# Design review: a minibinder for a YgjP-like protein

The target is the YgjP-like metallopeptidase domain-containing protein from Methanosarcina acetivorans.

Target sequence: MAYVPANVPEYDYPRIIQPLFINFYHEKAEKVLKQRARKYLLYFDDKPSLIKIQTLKNKWGNCSKTNQLRFNWRVIMAKMSIIDYVVVHELCHTKYKDHSKAFWNEVQKILPDYEERKAWLRVHGDLLKI

Starting binder sequence: MKPKLKLTKEELDALLEEYEKKGPRAVAMLFIYVMQNSDWDSAGEVIIPSQKRFLKKLKEKAQ

Structure prediction before any mutation:
Amino acid sequence: MAYVPANVPEYDYPRIIQPLFINFYHEKAEKVLKQRARKYLLYFDDKPSLIKIQTLKNKWGNCSKTNQLRFNWRVIMAKMSIIDYVVVHELCHTKYKDHSKAFWNEVQKILPDYEERKAWLRVHGDLLKI
Amino acid sequence: MKPKLKLTKEELDALLEEYEKKGPRAVAMLFIYVMQNSDWDSAGEVIIPSQKRFLKKLKEKAQ
């Protein structure tokens, strides 16, 4: 069980407590994002070679040329419909490496309302931080 | 195995009000307990606004 030490001066609590919260978010992101990815993989023939949760600068997710998926742990701070959008977005990159019409057609087949989810992230994404 | 908690925002706010009287260590331990034992699928739906407020208050006191 994680502890907050009793002897830490109050002015130093942000340095102690914030990493503890981030660690929980990262652990939750690890479990949830991988579970959601496995769920949506039912729509795809090829499996990614790796699914990793990590810190990403200025991105919610990434798909490498060798189909390694990476997700920003901060996505866990959004509701599930947004999490699913990020997951589906990166999975569709296993089929299409660009943002062509074909790519968005694949996203739409799985999430018919993807434009609403994408717009939410554009407007509110800066709030997904601690 | 512990039972999973289903907290509403209102229930969390009530607990935070009680624990804030005990000091910031108690509040931090409450958040840790809630995150370990809660049944929501993402942290952002119920607890993130309260955690951000708590950390903001702590950071203001640390300055």

All structures and binding outcomes described here are computed predictions, not measurements.

## Lys52Ser/Lys59Pro

Both lysines sit in the binder's third helix. Lys52 hydrogen-bonds to the backbone of target Leu127, while Lys59 rests on target Pro14 and hydrogen-bonds to Gln18.

The predicted consequence of Lys52Ser/Lys59Pro is greatly weakened binding, and the starting design remains the parent sequence. No reliable bound structure emerges. Serine is probably too short to reach the target backbone, and proline may distort the helix, but the two effects cannot be separated.

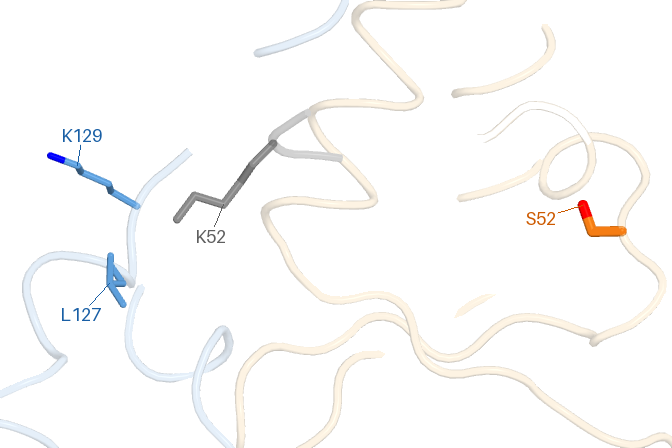
Lys52Ser overlaid on the parent's pose near target Leu127 and Lys129, with the old side chain gray, the new one orange and target residues blue. The close-ups each come from a single predicted structure, whose polar contacts are dashed; only those that persist from model to model count as bonds in the text.

## Met29Gly/Ala62Met

Met29, in the binder's second helix, touches target Val4. Ala62, near the end of the third, touches target Tyr11.

The Met29Gly/Ala62Met variant is predicted to bind far less avidly than the parent sequence and is dropped. Its placement on the target is uncertain. Glycine removes a side chain and tends to loosen helices, while methionine may crowd a site that fits alanine. Either could be responsible.

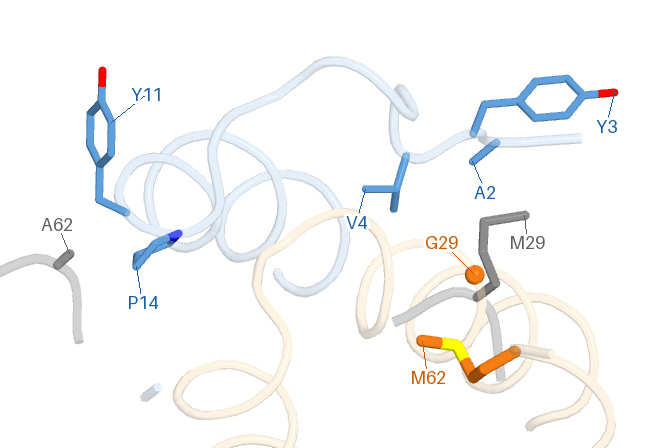
Met29Gly/Ala62Met overlaid on the parent's pose, with target Tyr3, Val4, Tyr11 and Pro14.

## Pro24Gly/Leu55Asp

Pro24, in the second helix, lies against target Glu10 and Tyr13. Leu55, in the third, nestles among target Ile17, Gln18, Phe21 and Ile130.

Swapping in Pro24Gly/Leu55Asp is expected to leave a much weaker binder, so the parent sequence stands. The candidate has no dependable pose. Burying a charge in a largely hydrophobic patch is a plausible cause, though the added flexibility of glycine may contribute.

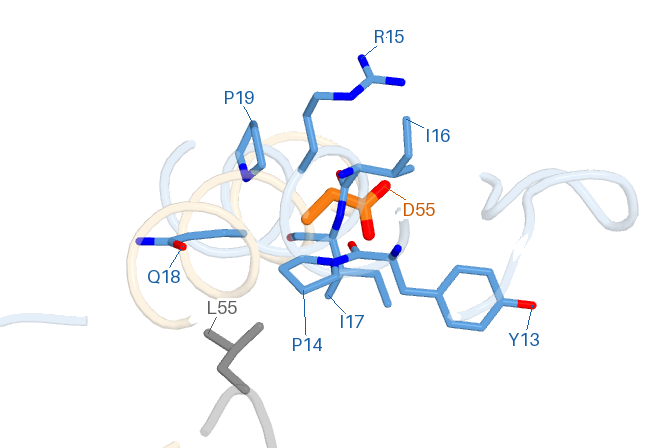
Leu55Asp overlaid on the parent's pose, beside target residues including Pro14, Ile17 and Gln18.

## Phe31Leu

Binder Phe31, in the second helix, contacts target Phe21.

Owing to Phe31Leu, the modelled complex weakens sharply, and the candidate is set aside. There is no trustworthy pose from which to read new contacts. Leucine is hydrophobic but smaller and not aromatic, so in this sequence context it may support the packing less well.

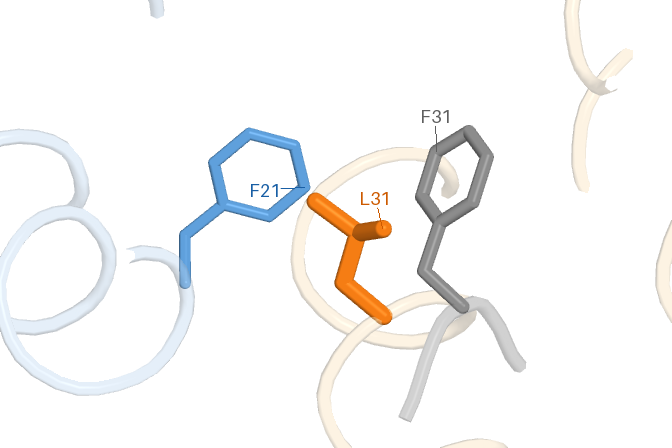
Phe31Leu beside target Phe21.

## Tyr33His

Binder Tyr33, also in the second helix, has no consistent contact with the target.

The computed consequence of Tyr33His is strengthened binding, and this candidate becomes the parent sequence. His33 makes no consistent contact here either. Elsewhere, binder Trp40 gains a contact with target Tyr25, and binder Leu58 loses one with target Tyr13. The contacts do not clearly explain the gain, which may be indirect.

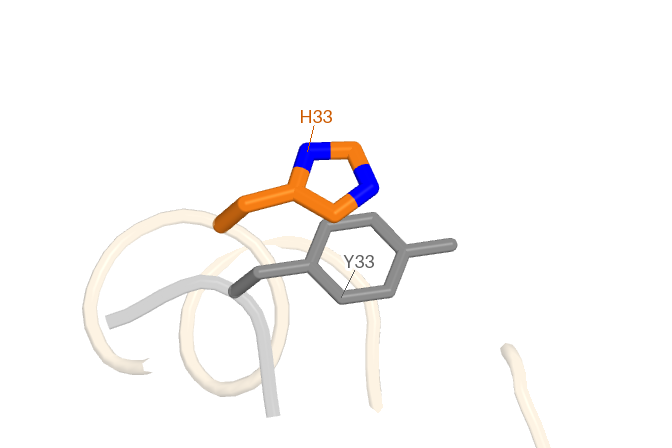
Tyr33His, with no target residue near enough to be drawn.

## Met29Asn

In the current parent sequence, binder Met29 leans on Tyr3 in the target's N-terminal loop.

The Met29Asn variant is predicted to bind more avidly than the parent sequence and is carried forward. Asn29 touches target Tyr3 and Val4 and hydrogen-bonds to the Val4 backbone. Among other shifts, binder Arg25 adds a hydrogen bond to the backbone of target Pro5, while binder Met35 loses contact with target Tyr25. Loops often leave backbone groups free to pair, which probably makes a short amide a good partner here.

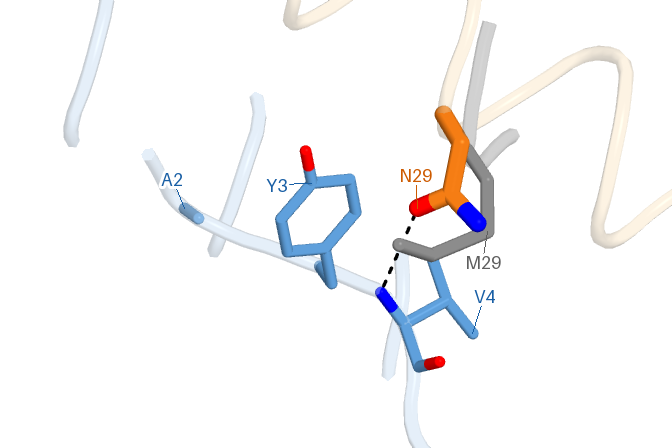
Met29Asn beside target Ala2, Tyr3 and Val4.

## Ile48His

Binder Ile48, in the third helix, sits against target Tyr25 and Met77.

Swapping in Ile48His is predicted to make the binder far weaker, and the mutation is not kept. No convincing bound arrangement is found. A flat, polar imidazole probably fits this aromatic and sulfur-containing surface less well than a branched hydrocarbon.

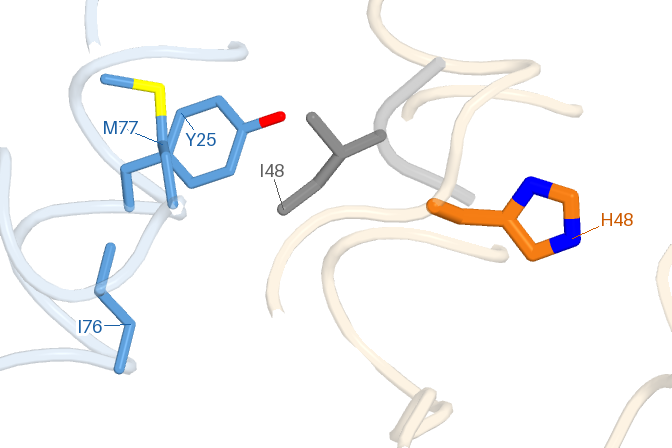
Ile48His overlaid on the parent's pose, with target Tyr25, Ile76 and Met77.

## Gln51Asn

Binder Gln51, one turn further along, touches target Phe21, Tyr25 and Ile130 and hydrogen-bonds to Tyr25.

With Gln51Asn, the predicted complex weakens greatly, leaving the parent sequence unchanged. The candidate's binding mode is unresolved. Asparagine keeps the amide but is one methylene shorter, which suggests that the hydrogen bond and the surrounding packing depend on reach.

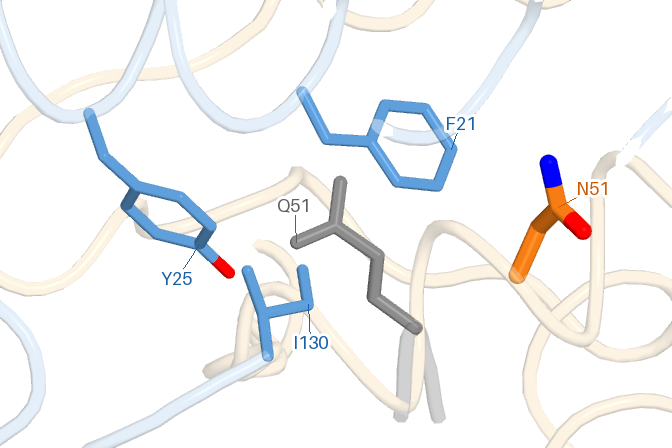
Gln51Asn overlaid on the parent's pose, with target Phe21, Tyr25 and Ile130.

## Gln36Lys

Binder Gln36, late in the second helix, contacts target Met1.

Gln36Lys results in stronger predicted binding and joins the parent sequence. Lys36 lies against target Tyr3 instead. Binder Arg25, Ala28 and Asn29 also gain contacts with target Tyr13, Phe21 and Ala2, respectively. The long aliphatic stem of lysine may suit the aromatic ring and help seat the helix. Target Glu27 is nearby, but no salt bridge appears in this candidate.

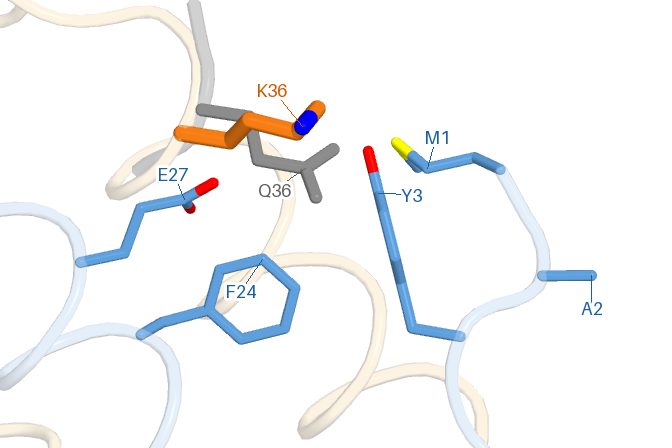
Gln36Lys with target Met1, Tyr3, Phe24 and Glu27.

## Ile48His in the Lys36 background

Binder Ile48 still rests on target Tyr25 and Met77 in the updated parent sequence.

This Ile48His variant is expected to bind far less avidly than the parent sequence and is discarded. Again it cannot be placed reliably. The gain in the second helix apparently does not offset a polar ring at this hydrophobic site.

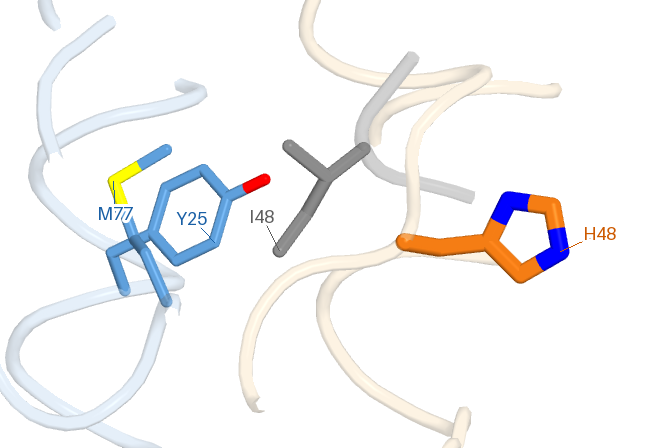
Ile48His overlaid on the parent's pose, beside target Tyr25 and Met77.

## His33Tyr/Ile48His

This candidate restores the original tyrosine at binder position 33 and puts histidine at 48. By now His33 touches target Met1 and Tyr3 and hydrogen-bonds to Tyr3, while Ile48 contacts target Tyr25 and Met77.

Swapping in His33Tyr/Ile48His leaves a much weaker binder in the prediction, and neither mutation is retained. Tyr33 only grazes target Tyr3, and His48 has no lasting target contact. Binder Asp41 and Gln51 lose contact with target Met80 and Ile130, respectively, and binder Lys52 loses its hydrogen bond to target Leu127. This suggests that the third helix is less well seated. Ile48His is very damaging alone, so the cost of the reversion is unclear.

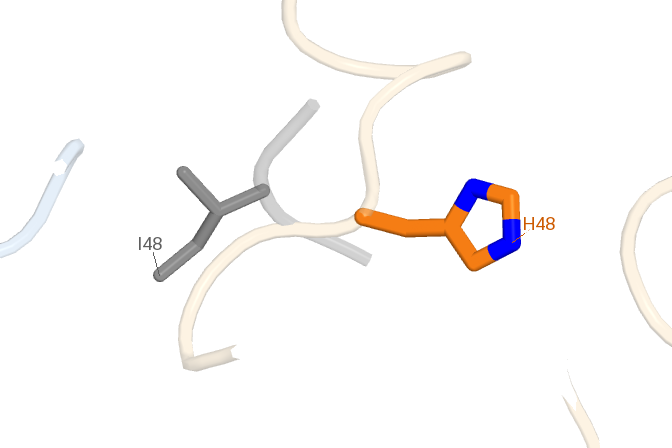
Ile48His with the parent binder overlaid on the candidate's pose, and no target residue near enough to be drawn.

## Arg25Lys

Binder Arg25, early in the second helix, hydrogen-bonds to the backbone of target Val4 and Pro5. It also lies against both residues and against target Ala6 and Tyr13.

Owing to Arg25Lys, the computed complex becomes much weaker, so arginine stays. Lys25 touches target Val4 and hydrogen-bonds to the Ala6 backbone, and binder Lys36 gains a contact with target Phe24. Since the charge is conserved, the loss probably reflects arginine's broad guanidinium group, which can bridge neighboring carbonyls while offering a flat packing surface.

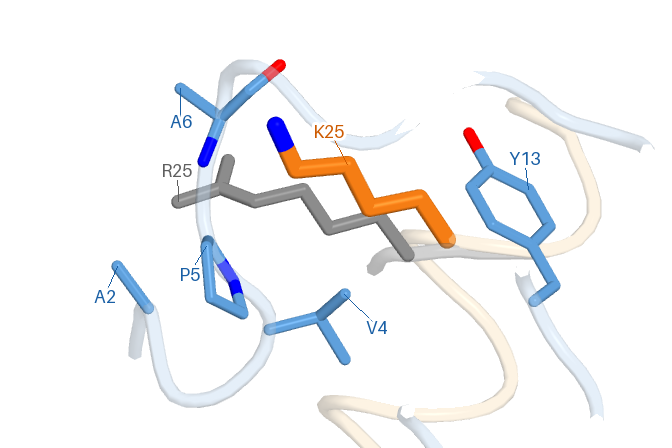
Arg25Lys with target Val4, Pro5, Ala6 and Tyr13.

## Phe31Leu/Pro49Lys

Binder Phe31 contacts target Phe21. Pro49 lies within the binder's third helix and has no regular contact with the target.

The predicted consequence of Phe31Leu/Pro49Lys is strengthened binding, and both mutations enter the parent sequence. Leu31 keeps the contact with target Phe21, while Lys49 finds no steady partner on the target. Binder Lys36 now touches target Phe24 and forms a salt bridge with Glu27, and binder Phe54 meets target Ile17. Binder Ala28, Ile32 and Glu45 lose contacts with target Phe21, Leu20 and Lys79, respectively.

Removing a proline may relax the third helix and let leucine fit. However, Pro49Lys is never tested alone, and the parent sequence has gained three mutations since Phe31Leu fared badly by itself. Neither mutation can take sole credit, and the effect of leucine appears to depend on context.

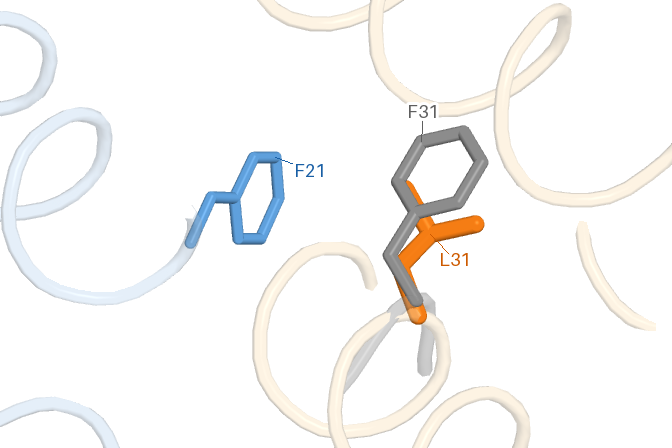
Phe31Leu in the double mutant, beside target Phe21.

## Leu31Ala/Lys52Ile

Binder Leu31 touches target Phe21, and binder Lys52 hydrogen-bonds to the backbone of target Leu127.

The Leu31Ala/Lys52Ile variant is predicted to bind much less avidly than the parent sequence and goes no further. Its pose is too uncertain to assign contacts. Alanine probably leaves a gap beside target Phe21, and an isoleucine side chain cannot donate a hydrogen bond. Either loss, or both, may matter.

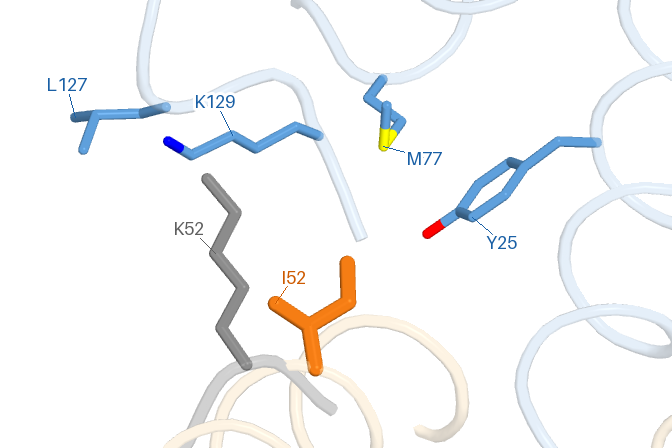
Lys52Ile with target Tyr25, Met77, Leu127 and Lys129.

## Leu31Asp/Leu55Ala

These two binder leucines meet target Phe21 from different helices, and Leu55 also touches target Gln18 and Ile130.

Introducing Leu31Asp/Leu55Ala is expected to leave a far weaker binder, and the parent sequence is kept. No well-defined complex results. Adding a charge on one side of target Phe21 while trimming the other plausibly breaks up the hydrophobic cluster, though the share of each mutation is unknown.

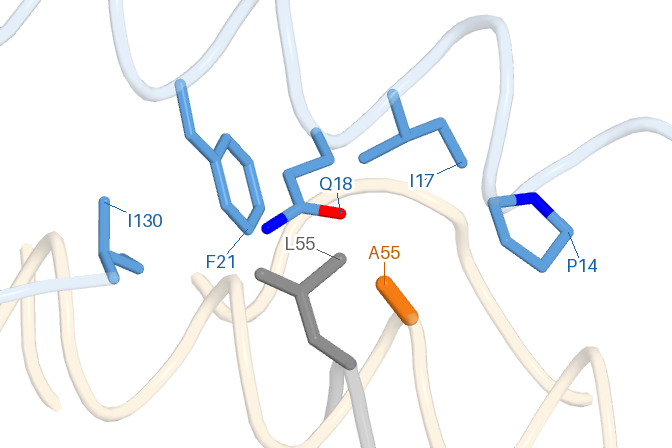
Leu55Ala overlaid on the parent's pose, with target Ile17, Gln18, Phe21 and Ile130.

## Asn29Gln

Binder Asn29 now lies along target Ala2, Tyr3 and Val4 and hydrogen-bonds to the backbone of the latter two.

Owing to Asn29Gln, the modelled complex weakens, and asparagine is retained. Gln29 touches only target Ala2 and makes neither hydrogen bond, although binder Leu58 gains a contact with target Pro14. The extra methylene probably carries the amide out of register with the loop.

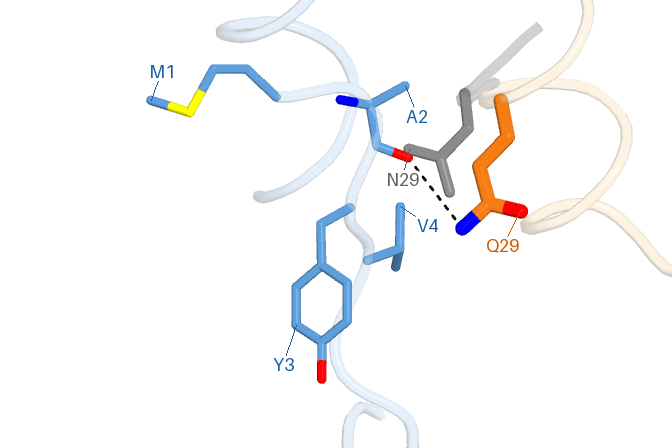
Asn29Gln beside target Met1, Ala2, Tyr3 and Val4.

## Met29Asn/Phe31Leu/Tyr33His/Gln36Lys/Pro49Lys

The best design overall carries these five mutations. It is predicted to bind far better than the starting design, with a confidently modelled interface.

Final binder sequence: MKPKLKLTKEELDALLEEYEKKGPRAVANLLIHVMKNSDWDSAGEVIIKSQKRFLKKLKEKAQ

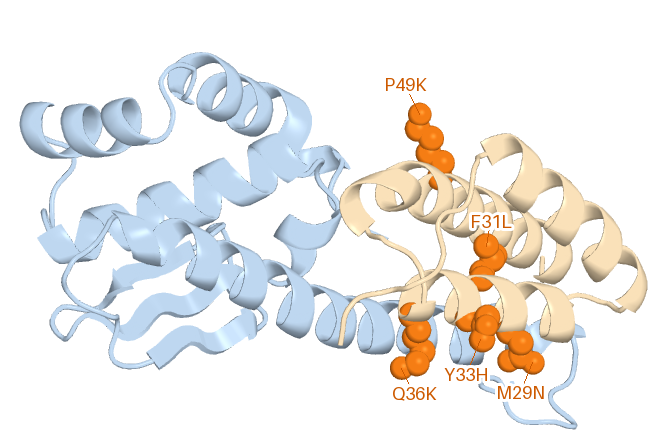
The whole final complex, with the target pale blue, the binder pale orange and the side chains that differ from the start as orange spheres.

## What the predictions favor

The predictions favor hydrophobic cover for target Ile17, Phe21, Phe24, Tyr25 and Met77, supplied by binder Ala28, Leu31, Ile32, Met35, Trp40, Ile48, Phe54 and Leu55. The evidence is clearest for Ile48, where histidine fares badly every time. Position 31 appears to need a sizeable nonpolar side chain, with the choice of leucine or phenylalanine depending on the rest of the sequence. The roles of positions 28, 32, 35, 40 and 54 rest on modelled contacts alone.

Around that patch, they favor polar side chains of particular length and shape. Binder Arg25 and Asn29 pair with the backbone of the target's N-terminal loop, and binder His33 hydrogen-bonds to its Tyr3. Binder Lys36, Gln51, Lys52 and Lys59 reach target Glu27, Tyr25, Leu127 and Gln18, respectively.

They disfavor even the conservative binder mutations Arg25Lys, Gln51Asn and, less severely, Asn29Gln. On the weaker evidence of paired mutations, they also argue against aspartate or alanine at binder positions 31 and 55, removing Lys52, and introducing glycine or proline into the contacting helices.